# Mutating a nanobody against a Cohnella VOC family protein

The target is a VOC family protein from Cohnella: MNILETALLANDLEPIKRFYMDTLGLSVATETEERVSFRAGASRLTFERSADVANPYYHFAFNVSTSRMETALEWLEAKGVEVRFVRGSRIVHSESWNSESVYFGDPAGNVVELIARHSLPGGSSEPYHPGSVFGISEIGLPADDVPALSAYLQDVAGVDVYRREDVSFAPLGDEEGLFILSSVGRTWLGSEQPSVVYPLRVALRQEGRDLPRILHYPYSLEFR

The starting nanobody, numbered sequentially along the chain like the target: QVQLVESGGGLVQPGGSLRLSCAASGSDSDNVMRGWYRQAPGKQRELVAHIINPSFINYADSVKGRFTISRDNAKNTVYLQMNSLKPEDTAVYYCNEIDLDALFRVSASDEGYRSWGQGTQVTVSS

A model of the two together, with the target as the first chain:
Amino acid sequence: MNILETALLANDLEPIKRFYMDTLGLSVATETEERVSFRAGASRLTFERSADVANPYYHFAFNVSTSRMETALEWLEAKGVEVRFVRGSRIVHSESWNSESVYFGDPAGNVVELIARHSLPGGSSEPYHPGSVFGISEIGLPADDVPALSAYLQDVAGVDVYRREDVSFAPLGDEEGLFILSSVGRTWLGSEQPSVVYPLRVALRQEGRDLPRILHYPYSLEFR
Amino acid sequence: QVQLVESGGGLVQPGGSLRLSCAASGSDSDNVMRGWYRQAPGKQRELVAHIINPSFINYADSVKGRFTISRDNAKNTVYLQMNSLKPEDTAVYYCNEIDLDALFRVSASDEGYRSWGQGTQVTVSS
């Protein structure tokens, strides 16, 4: 699944711009007083300014091409970004996903992840740098009924369950891009923050019928 | 044209309760966020609570545990139950409705995606 764009809400764009542009080194694709969009490889990460939704926050991840996740950890810490501990480690290894991840926060309280998926072709032995980001890997979708949302998205977006799902958690898509369905109130991995439903938009590179709203959720799905 | 009419404001003693109502007409209730805002004299309007549906409710920190927002789609009405009222809750309370699709279509004016009621006064005083 190819995520072309994820559009999220933020109350203040200035700290967001400083973080993603100056700290993380992503280039700005577009900017106005009301929105900013960053290049994340082939994907766009967009923030829309909102005064009407208090303290919105999300989980999302970037795919990185480095096979040396320790260099991403060091790079982030050299920039003053605190990499969080998960079960006693700052680098999270998943045998079942064949991946390594690091988790950190942004100024808006978003739970941000860099993930290296070792089963993807084109992995690099070069140290991490901002150009190692080649796409949006994950977007979190909190749900009050994970099995129902999972079945719906598998039908309307033509995606499959990635590895395994259960009643509270469902990764949908593939290693290029996943919806991460999580029961409302479940803690986002790499944080102390519960999953909460906030408005968001996702655009996919595939044919399909645009959904201005996914079921009863304030989630918009576009196909390009 | 959306019209929003608030009711239920008044004078109450500290520790008391009030229930505000906001009846809407001319609205598609399925694709909107509804909220309560308040404005005290000399202060900026601030969010109190918003609701999209029963699963998606948020509160300002200052009212958590004391206020409850709810929505009756059959009556096209949003409620704010206010318990344990304090003098600092004194304000004009405004209902609003926000088109969810417009949140991602930024306009220089913002006026095209929001509707406001006239407000109802809540006074908490001994």
């Amino acid at each position: 699944m190819n995520i072309l764009e994820t559009a999220l809400l933020a109350n203040d764009l200035e700290p967001i711009k400083r973080f993603y542009m100056d700290t993380l080194g992503l280039s700005v694709a577009t900017e106005t007083e009301e929105r900013v969009s960053f290049r994340a490889g082939a994907s766009r990460l967009t923030f829309e300014r909102s005064a009407d939704v208090a303290n919105p926050y999300y989980h999302f991840a970037f795919n990185v091409s480095t096979s040396r996740m320790e260099t991403a950890l060091e790079w982030l810490e050299a920039k003053g970004v605190e990499v969080r501990f998960v079960r006693g480690s700052r680098i999270v290894h998943s045998e079942s996903w064949n991946s390594e991840s690091v988790y950190f926060g942004d100024p808006a309280g978003n739970v941000v992840e860099l993930i290296a998926r070792h089963s993807l072709p084109g992995g690099s032995s070069e140290p991490y740098h901002p150009g190692s980001v080649f796409g949006i890997s994950e977007i979190g979708l909190p749900a009050d009924d994970v099995p129902a949302l999972s079945a719906y998205l598998q039908d309307v977006a033509g995606v499959d369950v990635y590895r395994r799902e259960d009643v509270s958690f469902a990764p949908l898509g593939d290693e290029e891009g996943l919806f991460i369905l999580s029961s409302v109130g479940r803690t986002w991995l790499g944080s102390e923050q519960p999953s909460v439903v906030y408005p968001l938009r996702v655009a996919l590179r595939q044919e399909g019928r645009d959904l201005p709203r996914i079921l009863h959720y304030p989630y918009s799905l576009e196909f390009r | 044209q959306v019209q929003l009419v608030e009711s239920g404001g008044g004078l109450v003693q500290p520790g008391g309760s009030l229930r505000l109502s906001c009846a809407a007409s001319g609205s598609d209730s399925d694709n909107v966020m509804r909220g309560w805002y308040r404005q005290a004299p000399g202060k900026q309007r601030e969010l109190v609570a918003h609701i999209i549906n029963p699963s998606f409710i948020n509160y300002a920190d200052s009212v958590k545990g004391r206020f409850t927002i709810s929505r009756d789609n059959a009556k096209n009405t949003v409620y704010l139950q206010m318990n344990s009222l304090k003098p600092e809750d004194t304000a004009v309370y405004y209902c609003n409705e926000i088109d969810l699709d417009a949140l991602f279509r930024v306009s220089a004016s913002d006026e095209g995606y929001r509707s406001w009621g006239q407000g109802t006064q809540v006074t908490v005083s001994s």

Every structure and binding outcome here is predicted by computer rather than measured.

## p.Ile98Arg and p.Leu103Phe

The starting nanobody, our first parent, has no reliable placement on the target. What do a positive charge and an aromatic ring in CDR3 do?

Prediction: The pair is computed to be unfavorable and is dropped. The mutant cannot be placed reliably either, so no contacts explain the result.

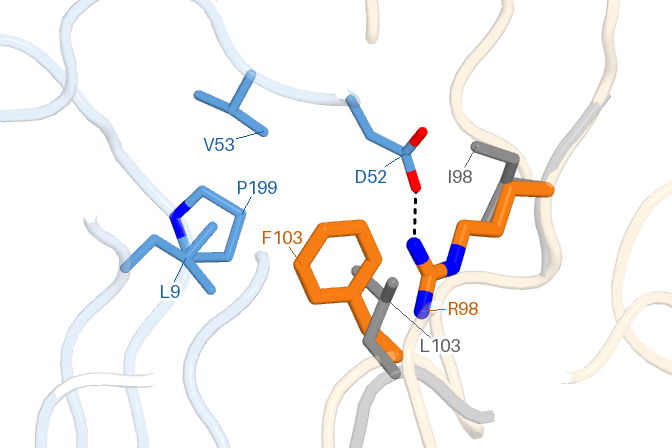
p.Leu103Phe and p.Ile98Arg, with old side chains gray, new ones orange, and target Leu9, Asp52, Val53 and Pro199 blue. The close-ups each come from a single predicted structure, whose polar contacts are dashed; the text follows the consensus of the predictions, so the two can differ.

## p.Pro54Gly

What if Pro54 in CDR2, with no assignable contacts in this parent, becomes glycine?

Prediction: The mutant is expected to be a far stronger binder and becomes the parent. It now docks convincingly, although Gly54 makes no consistent target contact. Removing proline's backbone restraint probably lets CDR2 adopt a shape that fits.

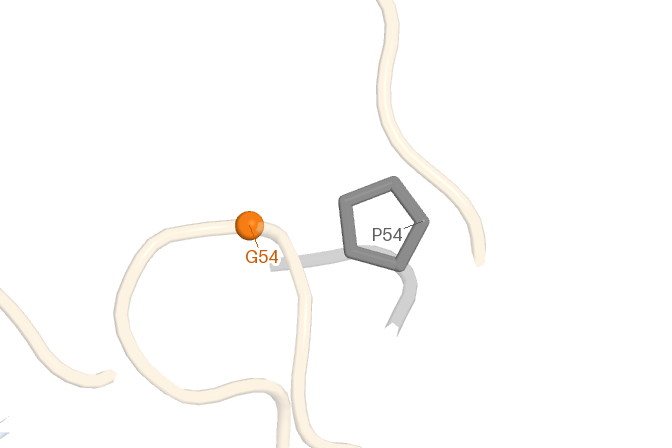
An overlay of p.Pro54Gly, with no target residue close enough to draw.

## p.Asp30Gly, p.Ile52Leu, p.Phe104Arg and p.Tyr113Phe

Binder Asp30 forms a salt bridge and backbone hydrogen bond with target Arg213, Ile52 rests against target Pro199 and Pro218, and Tyr113 grazes target Asp52. Binder Phe104 sits among target Ala7, Leu8, Leu9, Glu48, Pro199, Leu200 and Arg201. How does replacing all four play out?

Prediction: The set is predicted to be severely damaging, and the parent stays. The docking becomes unreliable. Losing the salt bridge and putting a charge into a largely nonpolar patch are plausible causes, but neither is isolated.

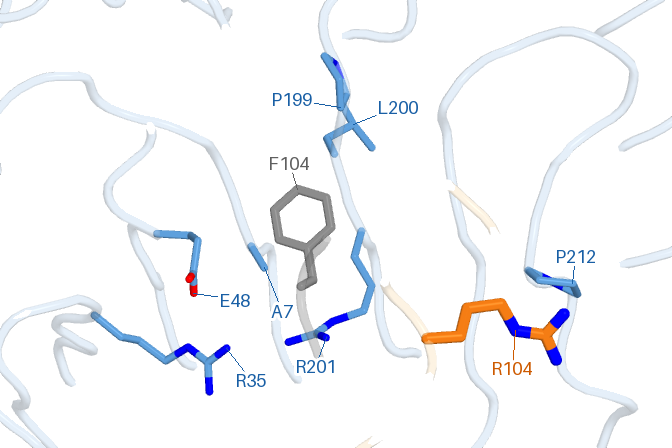
An overlay of p.Phe104Arg near target Ala7, Glu48, Pro199, Leu200 and Arg201.

## p.Asp30Ser, p.Ile52Leu, p.Phe56Ile and p.Leu100Ile

Binder Asp30 pairs with target Arg213, while binder Ile52 and Leu100 both meet target Pro199. Phe56 in CDR2 lies against target Asp144, Val197, His216, Tyr217 and Pro218. What follows from removing the charge and reshaping the hydrophobic side chains?

Prediction: This mutant is computed to be highly unfavorable and is discarded. No dependable pose remains. Serine cannot form a salt bridge, and isoleucine may cover less surface than Phe56's ring, though any of the mutations could contribute.

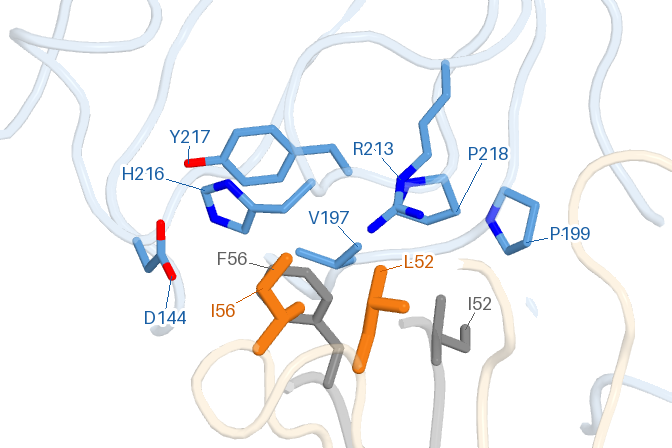
p.Phe56Ile and p.Ile52Leu beside target Asp144, Val197, Pro199, His216, Tyr217 and Pro218.

## p.Asp101Glu and p.Val106Gly

In CDR3, Asp101 only brushes target Pro212, and Val106 skims target Arg35 and Glu48. What happens when one side chain lengthens and the other disappears?

Prediction: Together they are predicted to be advantageous, and both carry forward. Binder Glu101 now leans on target Pro212, while Gly106 keeps only light contacts. Glutamate's reach, glycine's flexibility or both may improve the loop's fit.

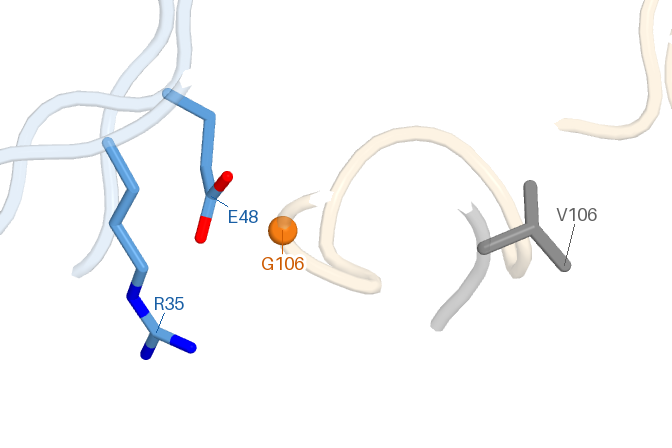
An overlay of p.Val106Gly near target Arg35 and Glu48.

## p.Leu103Phe

Binder Leu103 sits against target Pro199. How does phenylalanine fare here on its own?

Prediction: A weaker binder is expected, so leucine stays. Phe103 contacts target Leu9 and Glu48 instead, and its neighbor Phe104 loses target Leu8. Despite gains elsewhere, including a hydrogen bond from binder Asn96 to target Asp52, the larger side chain seems to disturb Phe104's seating.

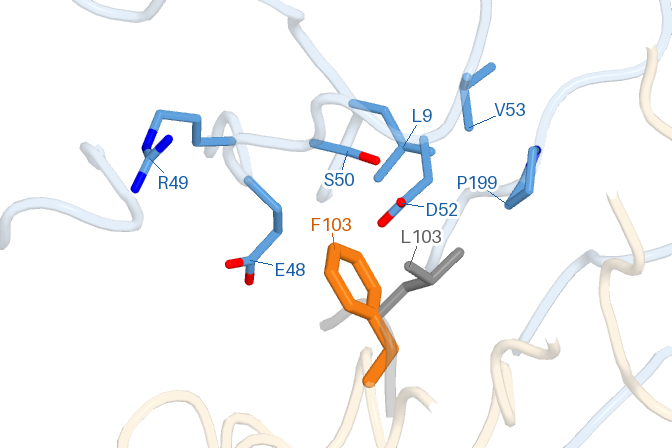
p.Leu103Phe among target Leu9, Glu48, Asp52 and Pro199.

## p.Leu103Trp and p.Gly106His

With binder Leu103 on target Pro199 and Gly106 lightly touching target Thr32, Glu34, Arg35 and Glu48, what do rings that can donate hydrogen bonds bring?

Prediction: The combination is computed to be unfavorable and is not kept. Both new residues hydrogen-bond to target Glu48, but binder Phe104 loses its packing against target Ala7, Leu8 and Leu9. That loss probably outweighs the polar gains, echoing the Phe103 mutant.

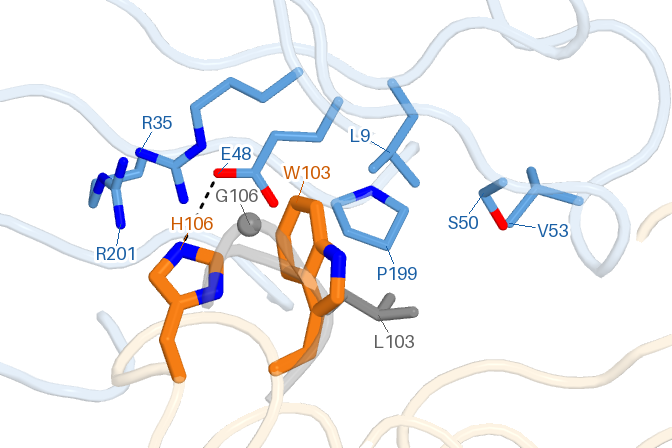
p.Leu103Trp and p.Gly106His with target Leu9, Arg35, Glu48 and Pro199.

## p.Leu100Glu and p.Ala108Leu

Binder Leu100 has glancing contact with target Pro199 and Pro218, as does Ala108 with target Glu34. What comes of an acid at the first position and leucine at the second?

Prediction: These mutations are predicted to be damaging, leaving the parent unchanged. Glu100 meets target Pro218 and forms a salt bridge with target Arg213, while Leu108 finds no lasting partner. Binder Asp30 loses its bonds to that arginine, and Phe56 loses target Asp144. The new acid may compete with Asp30.

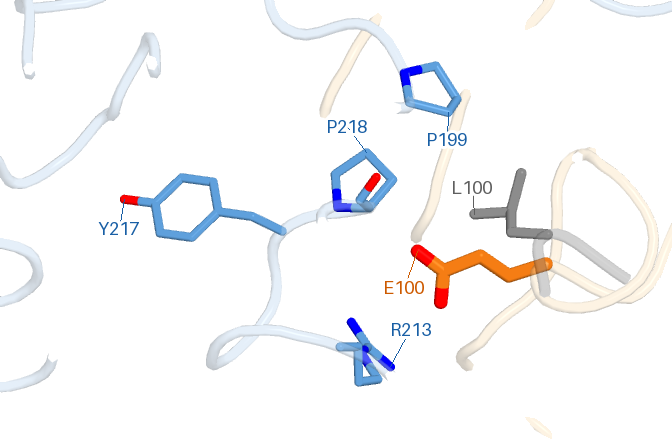
p.Leu100Glu beside target Pro199, Arg213, Tyr217 and Pro218.

## p.Leu100Ile and p.Ala108Trp

Binder Leu100 still skirts target Pro199 and Pro218, and Ala108 target Glu34. What about isoleucine and tryptophan?

Prediction: This mutant is expected to be a stronger binder and takes over as parent. Ile100 settles against both prolines, Trp108 makes no stable contact, and binder Phe104 gives up a backbone hydrogen bond to target Arg201. Snugger nonpolar packing may explain the gain, but neither mutation is tested alone.

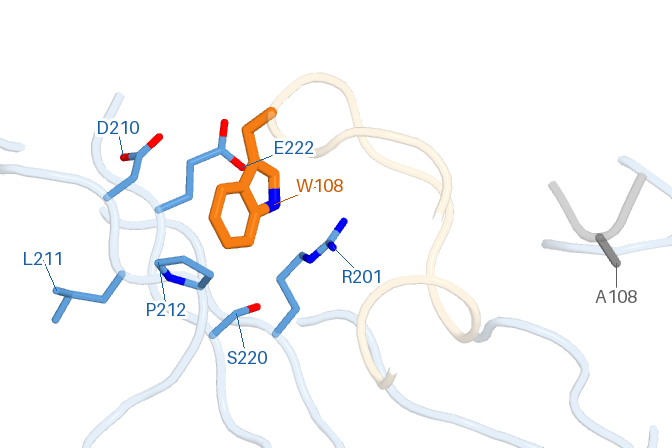
An overlay of p.Ala108Trp with target Arg201, Asp210, Leu211, Pro212, Ser220 and Glu222.

## p.Ser107Arg and p.Trp108Arg

Neither Ser107 nor Trp108 in CDR3 touches the target consistently. What if both become arginine?

Prediction: The swap is predicted to be tolerated but neutral, so the parent is retained. Arg107 just reaches target Glu34, and Arg108 has no regular partner. This stretch probably faces mostly solvent, which accommodates charge easily.

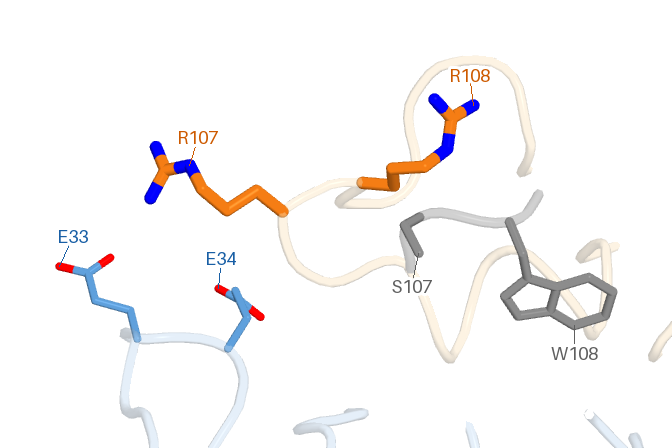
An overlay of p.Trp108Arg and p.Ser107Arg near target Glu33 and Glu34.

## p.Ile52Pro and p.Arg114Tyr

Binder Ile52 lies on target Pro199 and Pro218, and Arg114 forms a salt bridge with target Asp52. How do proline and tyrosine compare?

Prediction: A far weaker binder is expected, and both mutations are dropped. The mutant has no trustworthy docking. Proline may distort CDR2, and tyrosine cannot replace arginine's charge; either could be responsible.

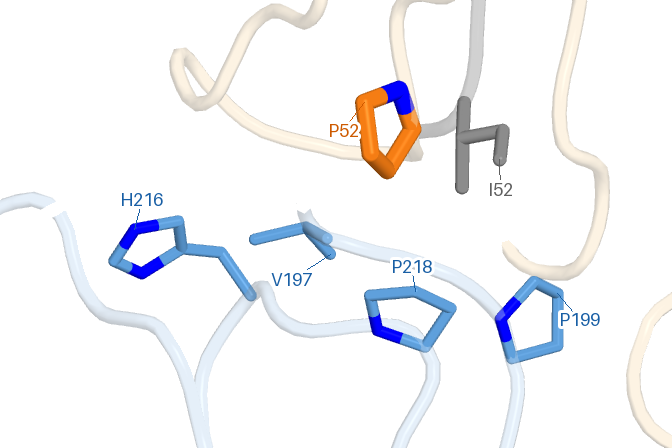
p.Ile52Pro with target Val197, Pro199, His216 and Pro218.

## p.Asn31Arg and p.Ser109Gly

Asn31 in CDR1 rests against target Arg213, while Ser109 in CDR3 has no persistent contact. What is the effect of arginine and glycine here?

Prediction: The pair is computed to be unfavorable, so the parent stands. Arg31 lies against target Arg213, bringing like charges together. Gly109 brushes target Arg201, and binder Trp108 gains contacts with target Glu5, Ala7 and Arg201. Repulsion plausibly outweighs those additions.

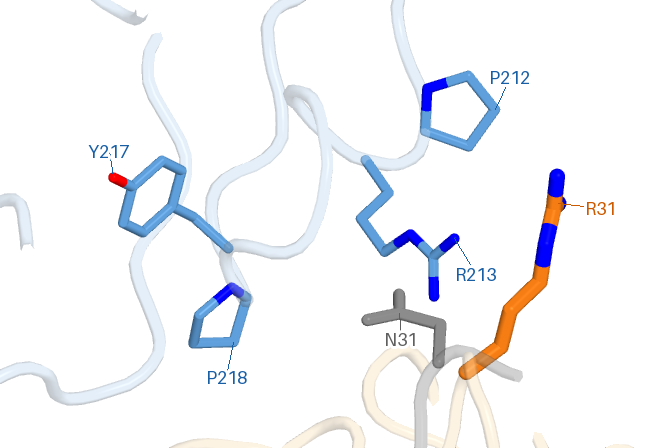
p.Asn31Arg beside target Pro212, Arg213, Tyr217 and Pro218.

## p.Ile98Ala

Binder Ile98 presses against target Asp52. What does trimming it to alanine do?

Prediction: The mutation is predicted to be damaging, and isoleucine stays. Ala98 no longer contacts the target steadily, suggesting that bulk here helps cradle the target loop, even beside a charged residue.

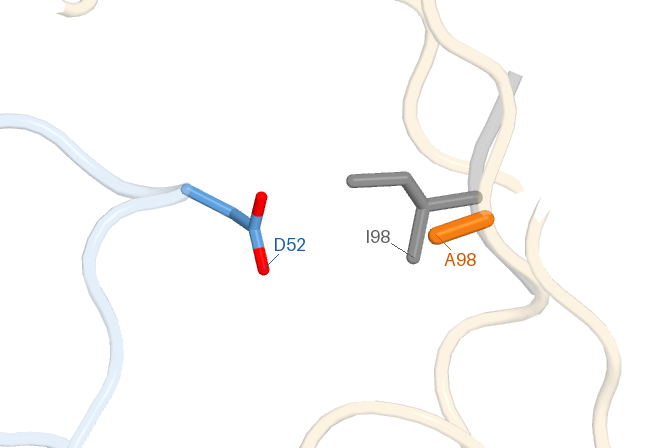
p.Ile98Ala next to target Asp52.

## p.Asp28Ile, p.Ile52Thr, p.Trp108Arg and p.Tyr113Gly

Of these binder residues, only Ile52 has steady contacts, with target Pro199 and Pro218. How does the design respond when all four change?

Prediction: The set is computed to be favorable and is carried forward. None of the new residues contacts the target consistently. Elsewhere, binder Asn31 and His50 gain hydrogen bonds to the backbones of target Pro212 and Asp52, respectively, and binder Tyr37 shifts its bond from that aspartate's backbone to its side chain. Binder Met33 loses target Asp52, and Asn53 its bond to target His216. A subtle reseating may be responsible, with no single mutation earning the credit.

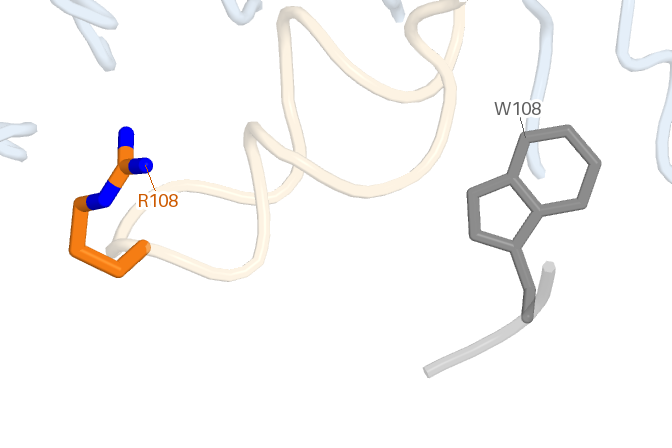
An overlay of p.Trp108Arg, with no target residue near enough to show.

## p.Asp30Val, p.Phe56Leu, p.Leu103Pro and p.Phe104Leu

Binder Asp30 holds target Arg213, and Phe56 covers the patch around target Tyr217. Binder Leu103 meets target Leu9, Asp52 and Pro199, while Phe104 lies on the adjacent target strands. What happens without the charge and the aromatic rings?

Prediction: The changes are predicted to be severely damaging and are not adopted. The nanobody loses its well-defined placement. A missing salt bridge, reduced packing and a proline-constrained CDR3 could all contribute.

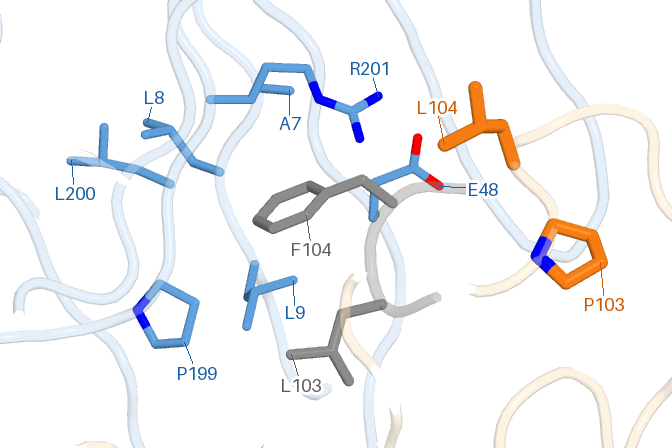
An overlay of p.Phe104Leu and p.Leu103Pro with target Ala7, Leu8, Leu9, Glu48, Pro199, Leu200 and Arg201.

## What this target wants from a binder

The best design overall is: QVQLVESGGGLVQPGGSLRLSCAASGSISDNVMRGWYRQAPGKQRELVAHITNGSFINYADSVKGRFTISRDNAKNTVYLQMNSLKPEDTAVYYCNEIDIEALFRGSRSDEGGRSWGQGTQVTVSS

It carries p.Asp28Ile, p.Ile52Thr, p.Pro54Gly, p.Leu100Ile, p.Asp101Glu, p.Val106Gly, p.Ala108Arg and p.Tyr113Gly. Its interface is confidently modelled, and it is expected to be a far stronger binder than the start.

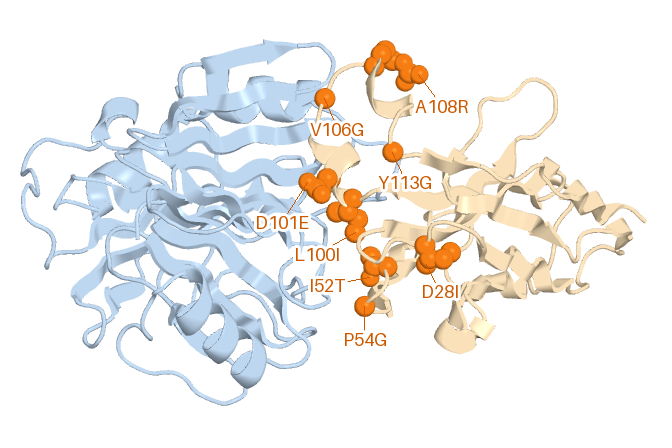
The final complex, with the target pale blue, the binder pale orange and side chains that differ from the start as orange spheres.

The predictions favor aromatic binder side chains at 104, against target residues 7–9 and 199–201, and at 56, against target residues 216–218. They also favor complementary charges: binder Asp30 for target Arg213, and binder Arg114 for target Asp52. These positions change only in groups, so their individual importance is inferred.

Around them, the models prefer medium aliphatic residues at binder positions 98, 100 and 103, with binder Glu101 reaching target Pro212. Binder Tyr37, His50, Asn58 and Asp61 supply hydrogen bonds to the target's 52–55 loop. Glycine at binder position 54 gives the clearest single gain, probably through loop shape.

In the binder, the predictions argue against aromatics at 103, trimming 98, an acid at 100 and a positive charge at 31. Added contacts appear not to pay when they unseat Phe104 or Asp30.